# Fitting a nanobody to a helical face of a YqgF/RNase H-like protein

A surface that mixes charged side chains with small nonpolar patches poses an awkward problem: a binder has to cover the greasy parts without stranding polar groups away from water. This site on the YqgF/RNase H-like domain-containing protein from Selenomonadales was such a surface. All structures and binding effects described here were computed, and none was measured at the bench.

Target sequence: MRDLVIAIDPGREKCGIAVVHKQNGVLYKNIVSTSQLLEAVVLSSRHYQTSLVVLGSGTSSVKAREKLQAANPKLDVVIVDEYRTTDAARIRYWQENPPGGFKRFIPVTMLVPSVPVDDYAAVIIAEKYLYQVR

Starting nanobody: EVQLVESGGGLVQAGGSLGLSCSASGLIFSDFIMGWYRQAPGKQREFVARIFPNGGTNYADTVKGRFTISRDNAKNTVYLQMNSLKPEDTAVYYCSSFRFPPEEYWGQGTLVTVSS

Residues are numbered sequentially along each chain, not by an antibody scheme. Each round modified the best design so far, called the reference.

## CDR2 and CDR3 at the target's C-terminal end

The opening round, N54Y+F100E, was predicted to be deleterious. In CDR2, Asn54 had rested against target Tyr131 and hydrogen-bonded to its backbone. In CDR3, Phe100 had covered target Ala88, Ile124, Lys128 and Val133. The variant could not be placed reliably. A carboxylate seemed ill suited to that largely nonpolar patch, but either swap could have been responsible.

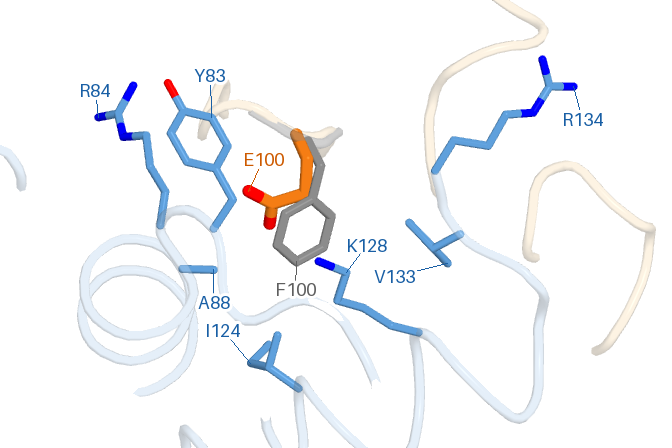
F100E laid onto the earlier pose near target Ala88, Ile124, Lys128 and Val133, with the old side chain gray, the new one orange and target residues blue. In every panel, a dashed line is a polar contact in that particular model; some don't hold up in repeat predictions, and the text doesn't count them.

F52D, in CDR2, was inferior by the score. The ring had lain across target Glu127, Tyr131 and Val133, and no dependable pose emerged without it. Aspartate probably both sacrificed that packing and brought a negative charge toward Glu127.

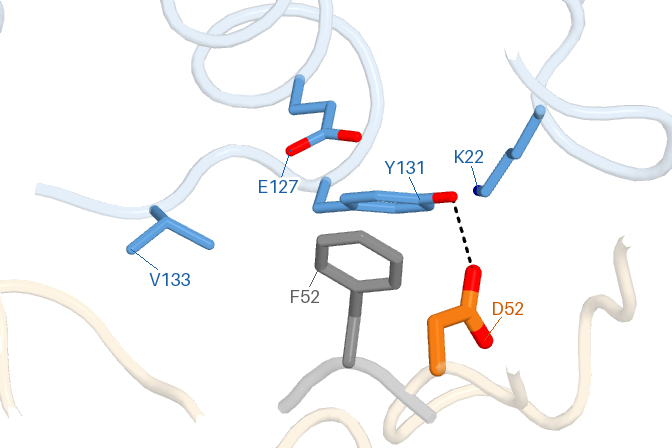
F52D beside target Glu127, Tyr131 and Val133.

For N54F, the predicted effect was negative. The variant's placement was uncertain, but a phenyl ring could not have reproduced the amide's hydrogen bond to the backbone of target Tyr131, and it may also have been too bulky.

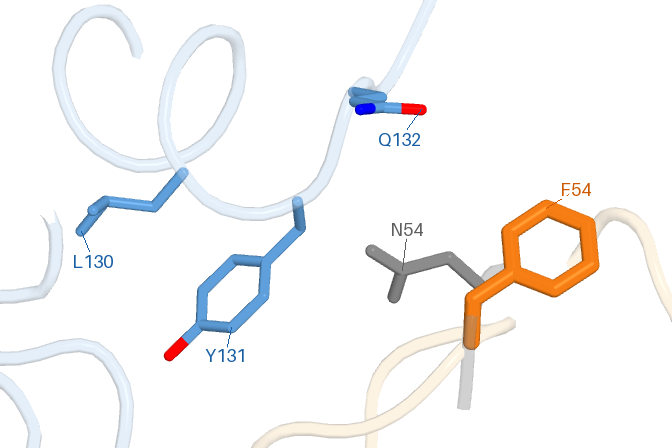
N54F near target Leu130, Tyr131 and Gln132.

## The CDR1 edge

I33S was predicted to be neutral, so the starting design remained the reference. Binder Ile33 had touched target Val133, whereas serine found no lasting partner. That small hydrophobic contact apparently contributed little.

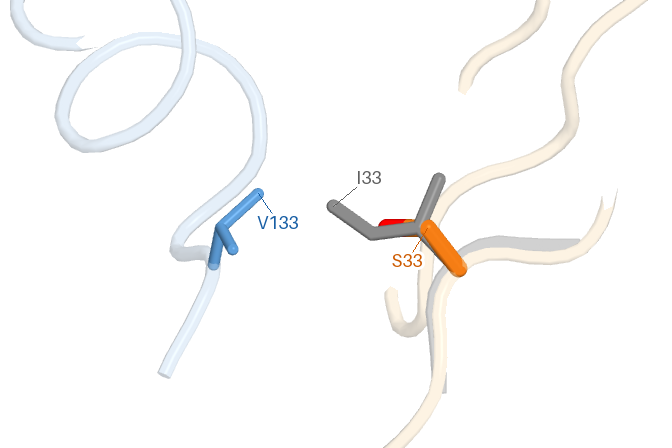
I33S next to target Val133.

F32N was predicted to be beneficial and became the reference. Neither side chain made steady contact with the target, so the contacts did not explain the gain.

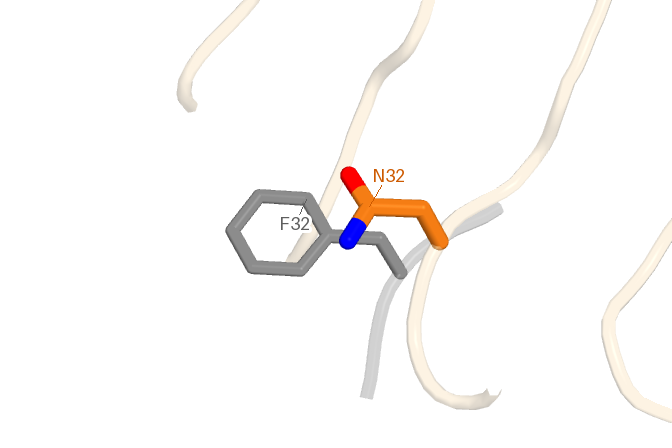
F32N, with no target residue close enough to be drawn.

## CDR3 along the helix

E104N came out inferior by the score. Binder Glu104 had leaned on target Ile91 and hydrogen-bonded to Gln95. Asparagine kept only the Ile91 contact, plausibly because it was too short to reach Gln95.

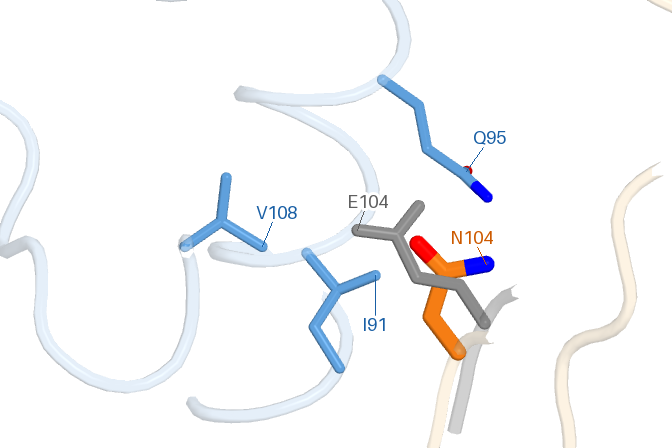
E104N with target Ile91, Gln95 and Val108.

The predicted effect of F100L was negative. In the reference, binder Phe100 spanned target Ala88, Ile124, Lys128, Val133 and Arg134, but the leucine variant gave no trustworthy pose. Hydrophobicity alone seemed insufficient, suggesting a need for the broad aromatic face.

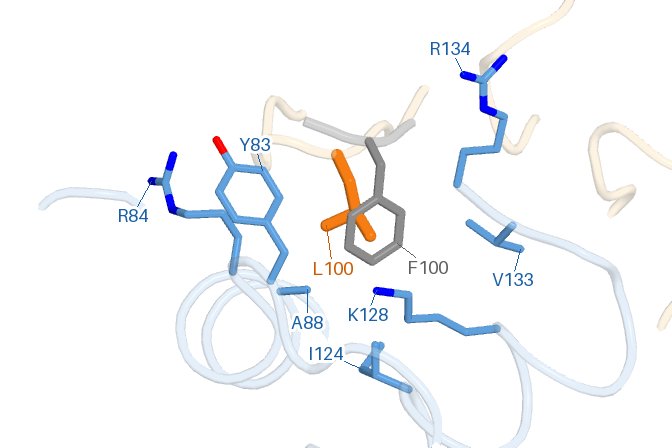
F100L among target Ala88, Ile124, Lys128, Val133 and Arg134.

P102V was superior by the score and joined F32N in the reference. Proline had sat against target Arg84, Asp87 and Ala88, while valine touched only Asp87. Its neighbours gained contacts, however: binder Phe100 reached target Thr85, and binder Pro101 formed a backbone-to-backbone hydrogen bond with target Ala88. Releasing proline's ring constraint may have let the loop settle more comfortably.

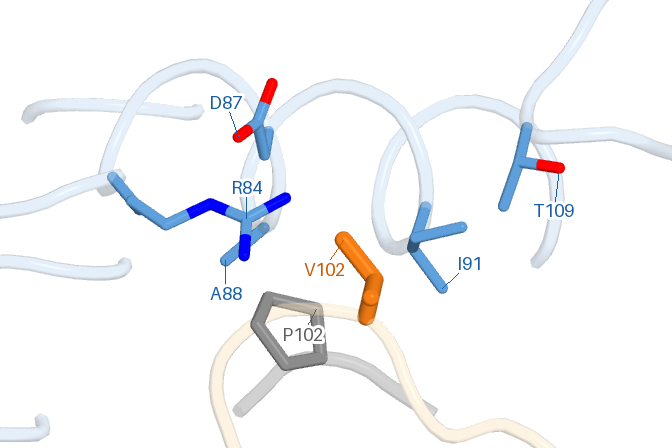
P102V alongside target Arg84, Asp87 and Ala88.

## Where the three loops meet the target

I33F was predicted to be strongly deleterious. This CDR1 position still touched target Val133, but CDR2 suffered: Phe52 lost Val133, and Asn54 and Asn58 lost their hydrogen bonds to target Tyr131. Since serine had been tolerated, the likely problem was extra bulk displacing the neighbouring loop.

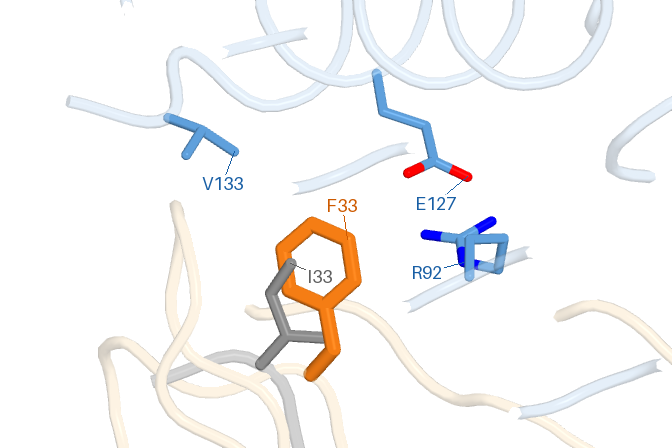
I33F near target Arg92, Glu127 and Val133.

R50V+P101E was far inferior by the score. In CDR2, Arg50 had lain against target Arg92, despite their like charges, and formed a salt bridge with Glu96. In CDR3, Pro101 had contacted target Arg84 and the Ala88 backbone. No reliable complex was modelled for the variant. Losing the salt bridge or reshaping CDR3 could each have hurt.

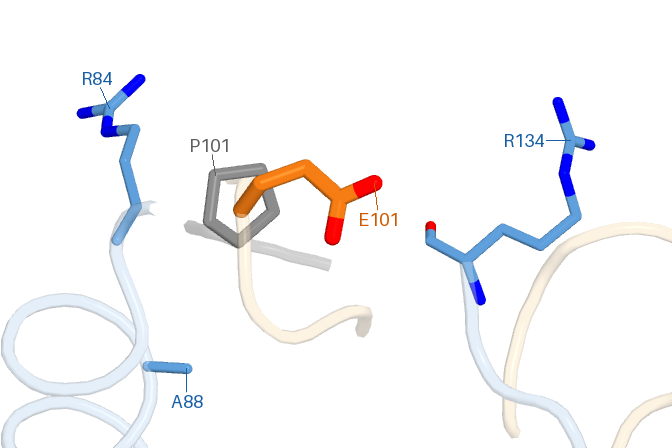
P101E laid onto the earlier pose, with target Arg84, Ala88 and Arg134.

G56I+V102P had a strongly negative predicted effect. In CDR2, Gly56 had only grazed target Tyr131, whereas isoleucine pressed against both Lys22 and Tyr131. The restored proline recovered its contacts with target Arg84 and Ala88, but binder Pro101 lost its backbone hydrogen bond, and binder Phe52 lost target Val133. The reversal undid an earlier gain, although isoleucine's share of the damage remained unknown.

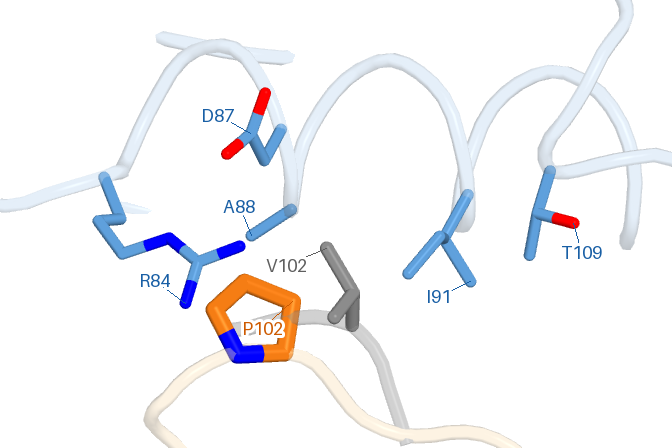
V102P facing target Arg84, Asp87 and Ala88.

T57N, in CDR2, was predicted to be neutral and was not kept. Threonine had brushed target Lys22, Gln23 and Tyr131, and asparagine stayed loosely near Lys22 and Gln23. Binder Val102 picked up target Ile91 while the Pro101 backbone bond disappeared, suggesting that this bond was not essential.

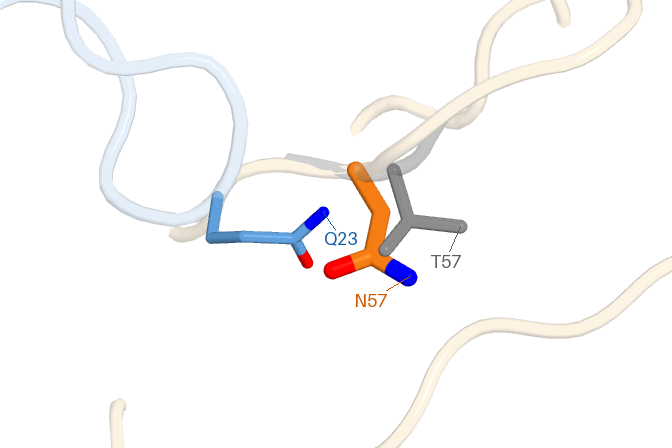
T57N beside target Gln23.

With V102W, the design was far inferior by the score. Tryptophan kept target Asp87 and added Arg84, and framework Gln44 reached target Pro98, but binder Phe100 lost target Thr85. The large indole may have shifted CDR3 at a cost that the new contacts could not repay.

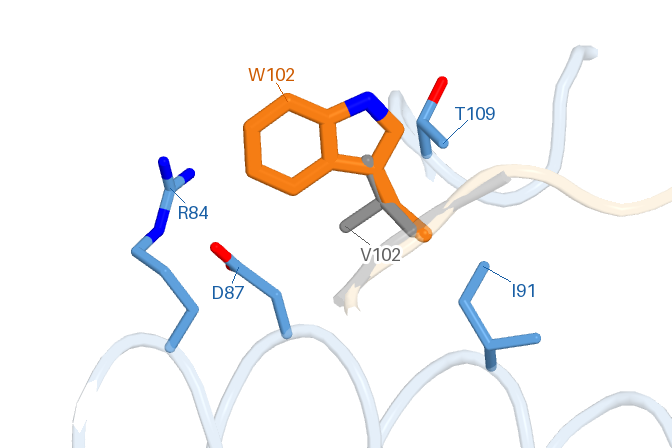
V102W with target Arg84, Asp87 and Ile91.

## The charged patch beside CDR2

R50K was predicted to be deleterious. Lysine remained near the positive charge of target Arg92 but no longer packed against it, and its salt bridge went to Glu127 instead of Glu96. Binder Val102 gained target Ile91, and Pro101 lost its backbone bond. Arg50 had itself paired with Glu127 in the starting design, so the difference may have lain in its flat guanidinium group, which can stack against another arginine.

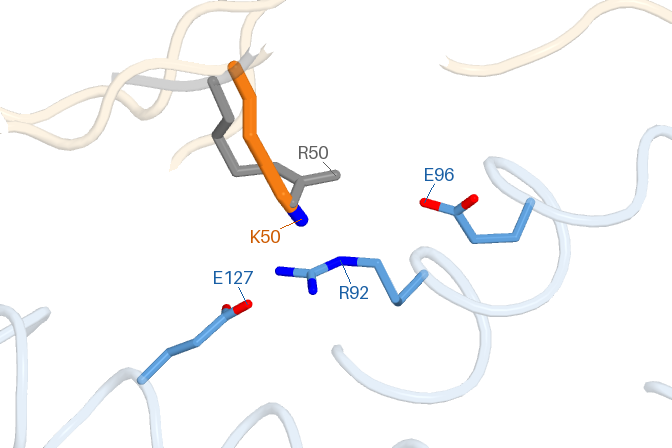
R50K among target Arg92, Glu96 and Glu127.

The predicted effect of R50W was strongly negative, and no convincing pose was found. Tryptophan offered a flat surface but no charge to pair with target Glu96 or Glu127, and its bulk probably added to the mismatch.

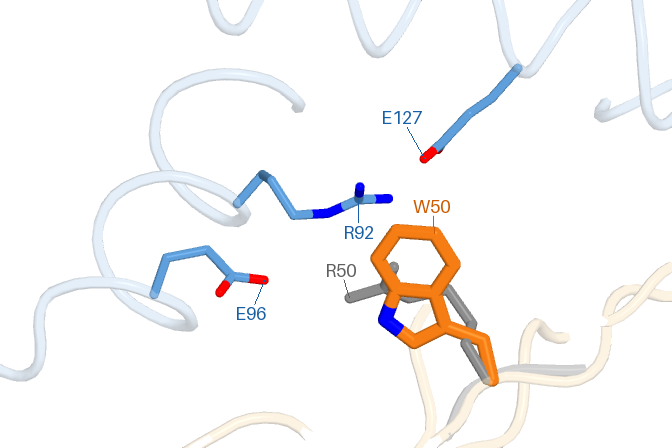
R50W laid onto the earlier pose near target Arg92, Glu96 and Glu127.

## The flanks of CDR3 and the CDR2 rim

F98Y+V102P was predicted to be strongly deleterious. Binder Phe98 had covered target Ala88 and Ile91, and Val102 had touched target Asp87. The variant's position could not be established. A hydroxyl may have been unwelcome on that nonpolar patch, but the return to proline prevented a separate verdict on tyrosine.

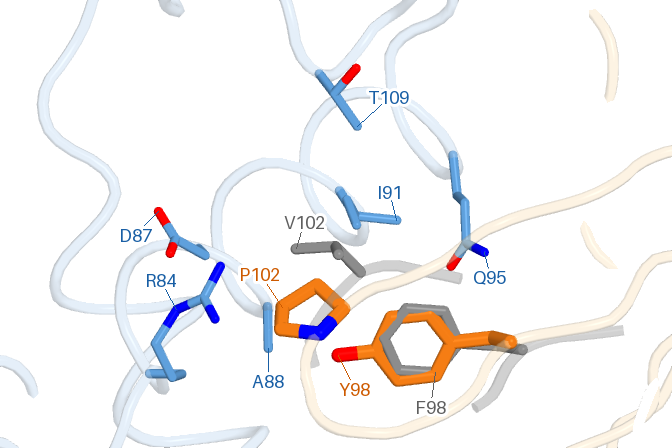
F98Y+V102P with target Arg84, Asp87, Ala88 and Ile91.

G56N+E104N was superior by the score and became the reference. Where glycine had scarcely reached target Tyr131, Asn56 lay against both Lys22 and Tyr131. Asn104 again kept target Ile91 and lost the Gln95 hydrogen bond, while framework Trp106 regained a contact with Gln95 seen in the starting design. Because E104N alone had been inferior, G56N seemed the likelier source of the gain. That test had used an earlier reference, however, and G56N was never tried alone, so only the pair could be credited.

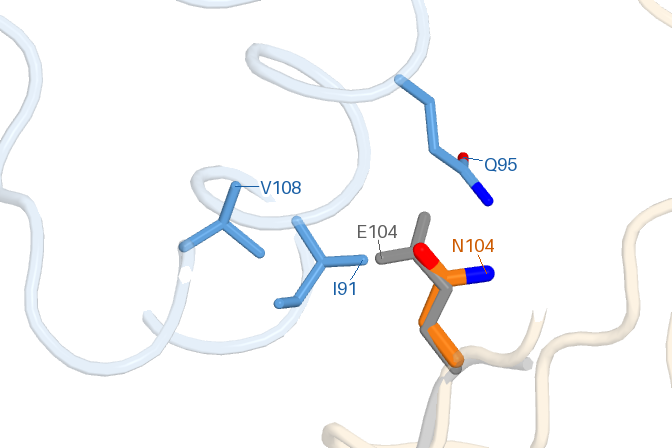
E104N near target Ile91, Gln95 and Val108.

## The whole interface

The best design carried F32N+G56N+P102V+E104N. It was far superior to the start by the score, and its interface was predicted with moderate confidence.

Final nanobody: EVQLVESGGGLVQAGGSLGLSCSASGLIFSDNIMGWYRQAPGKQREFVARIFPNGNTNYADTVKGRFTISRDNAKNTVYLQMNSLKPEDTAVYYCSSFRFPVENYWGQGTLVTVSS

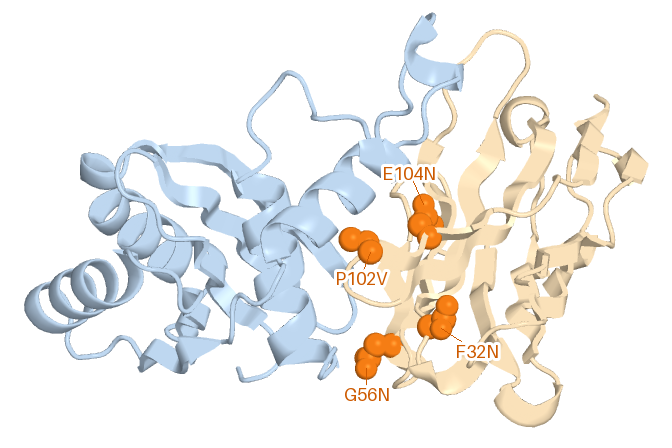
The final complex, with the target pale blue, the binder pale orange and the side chains changed by F32N+G56N+P102V+E104N as orange spheres.

The predictions favored a binder with aromatic rings over the target's nonpolar patches: Phe52 on Tyr131 and Val133, Phe100 between Ala88 and Val133, and, less directly tested, Phe98 on Ala88 and Ile91. They preferred arginine at binder position 50, beside target Arg92 and Glu96. Small amides at binder positions 54, 56 and 58 surrounded target Tyr131. Framework Tyr37, Arg45 and Trp106, which were never varied, covered the region around target Gln95 and Pro98.

The models also favored valine over proline or tryptophan at binder position 102, asparagine at 32, and asparagine at 104 in the company of Asn56. They argued against large rings at 33 or 54, against replacing Arg50, and against giving up the rings at 52 or 100. Extra contact at a swapped position was a poor guide when neighbouring residues lost their own.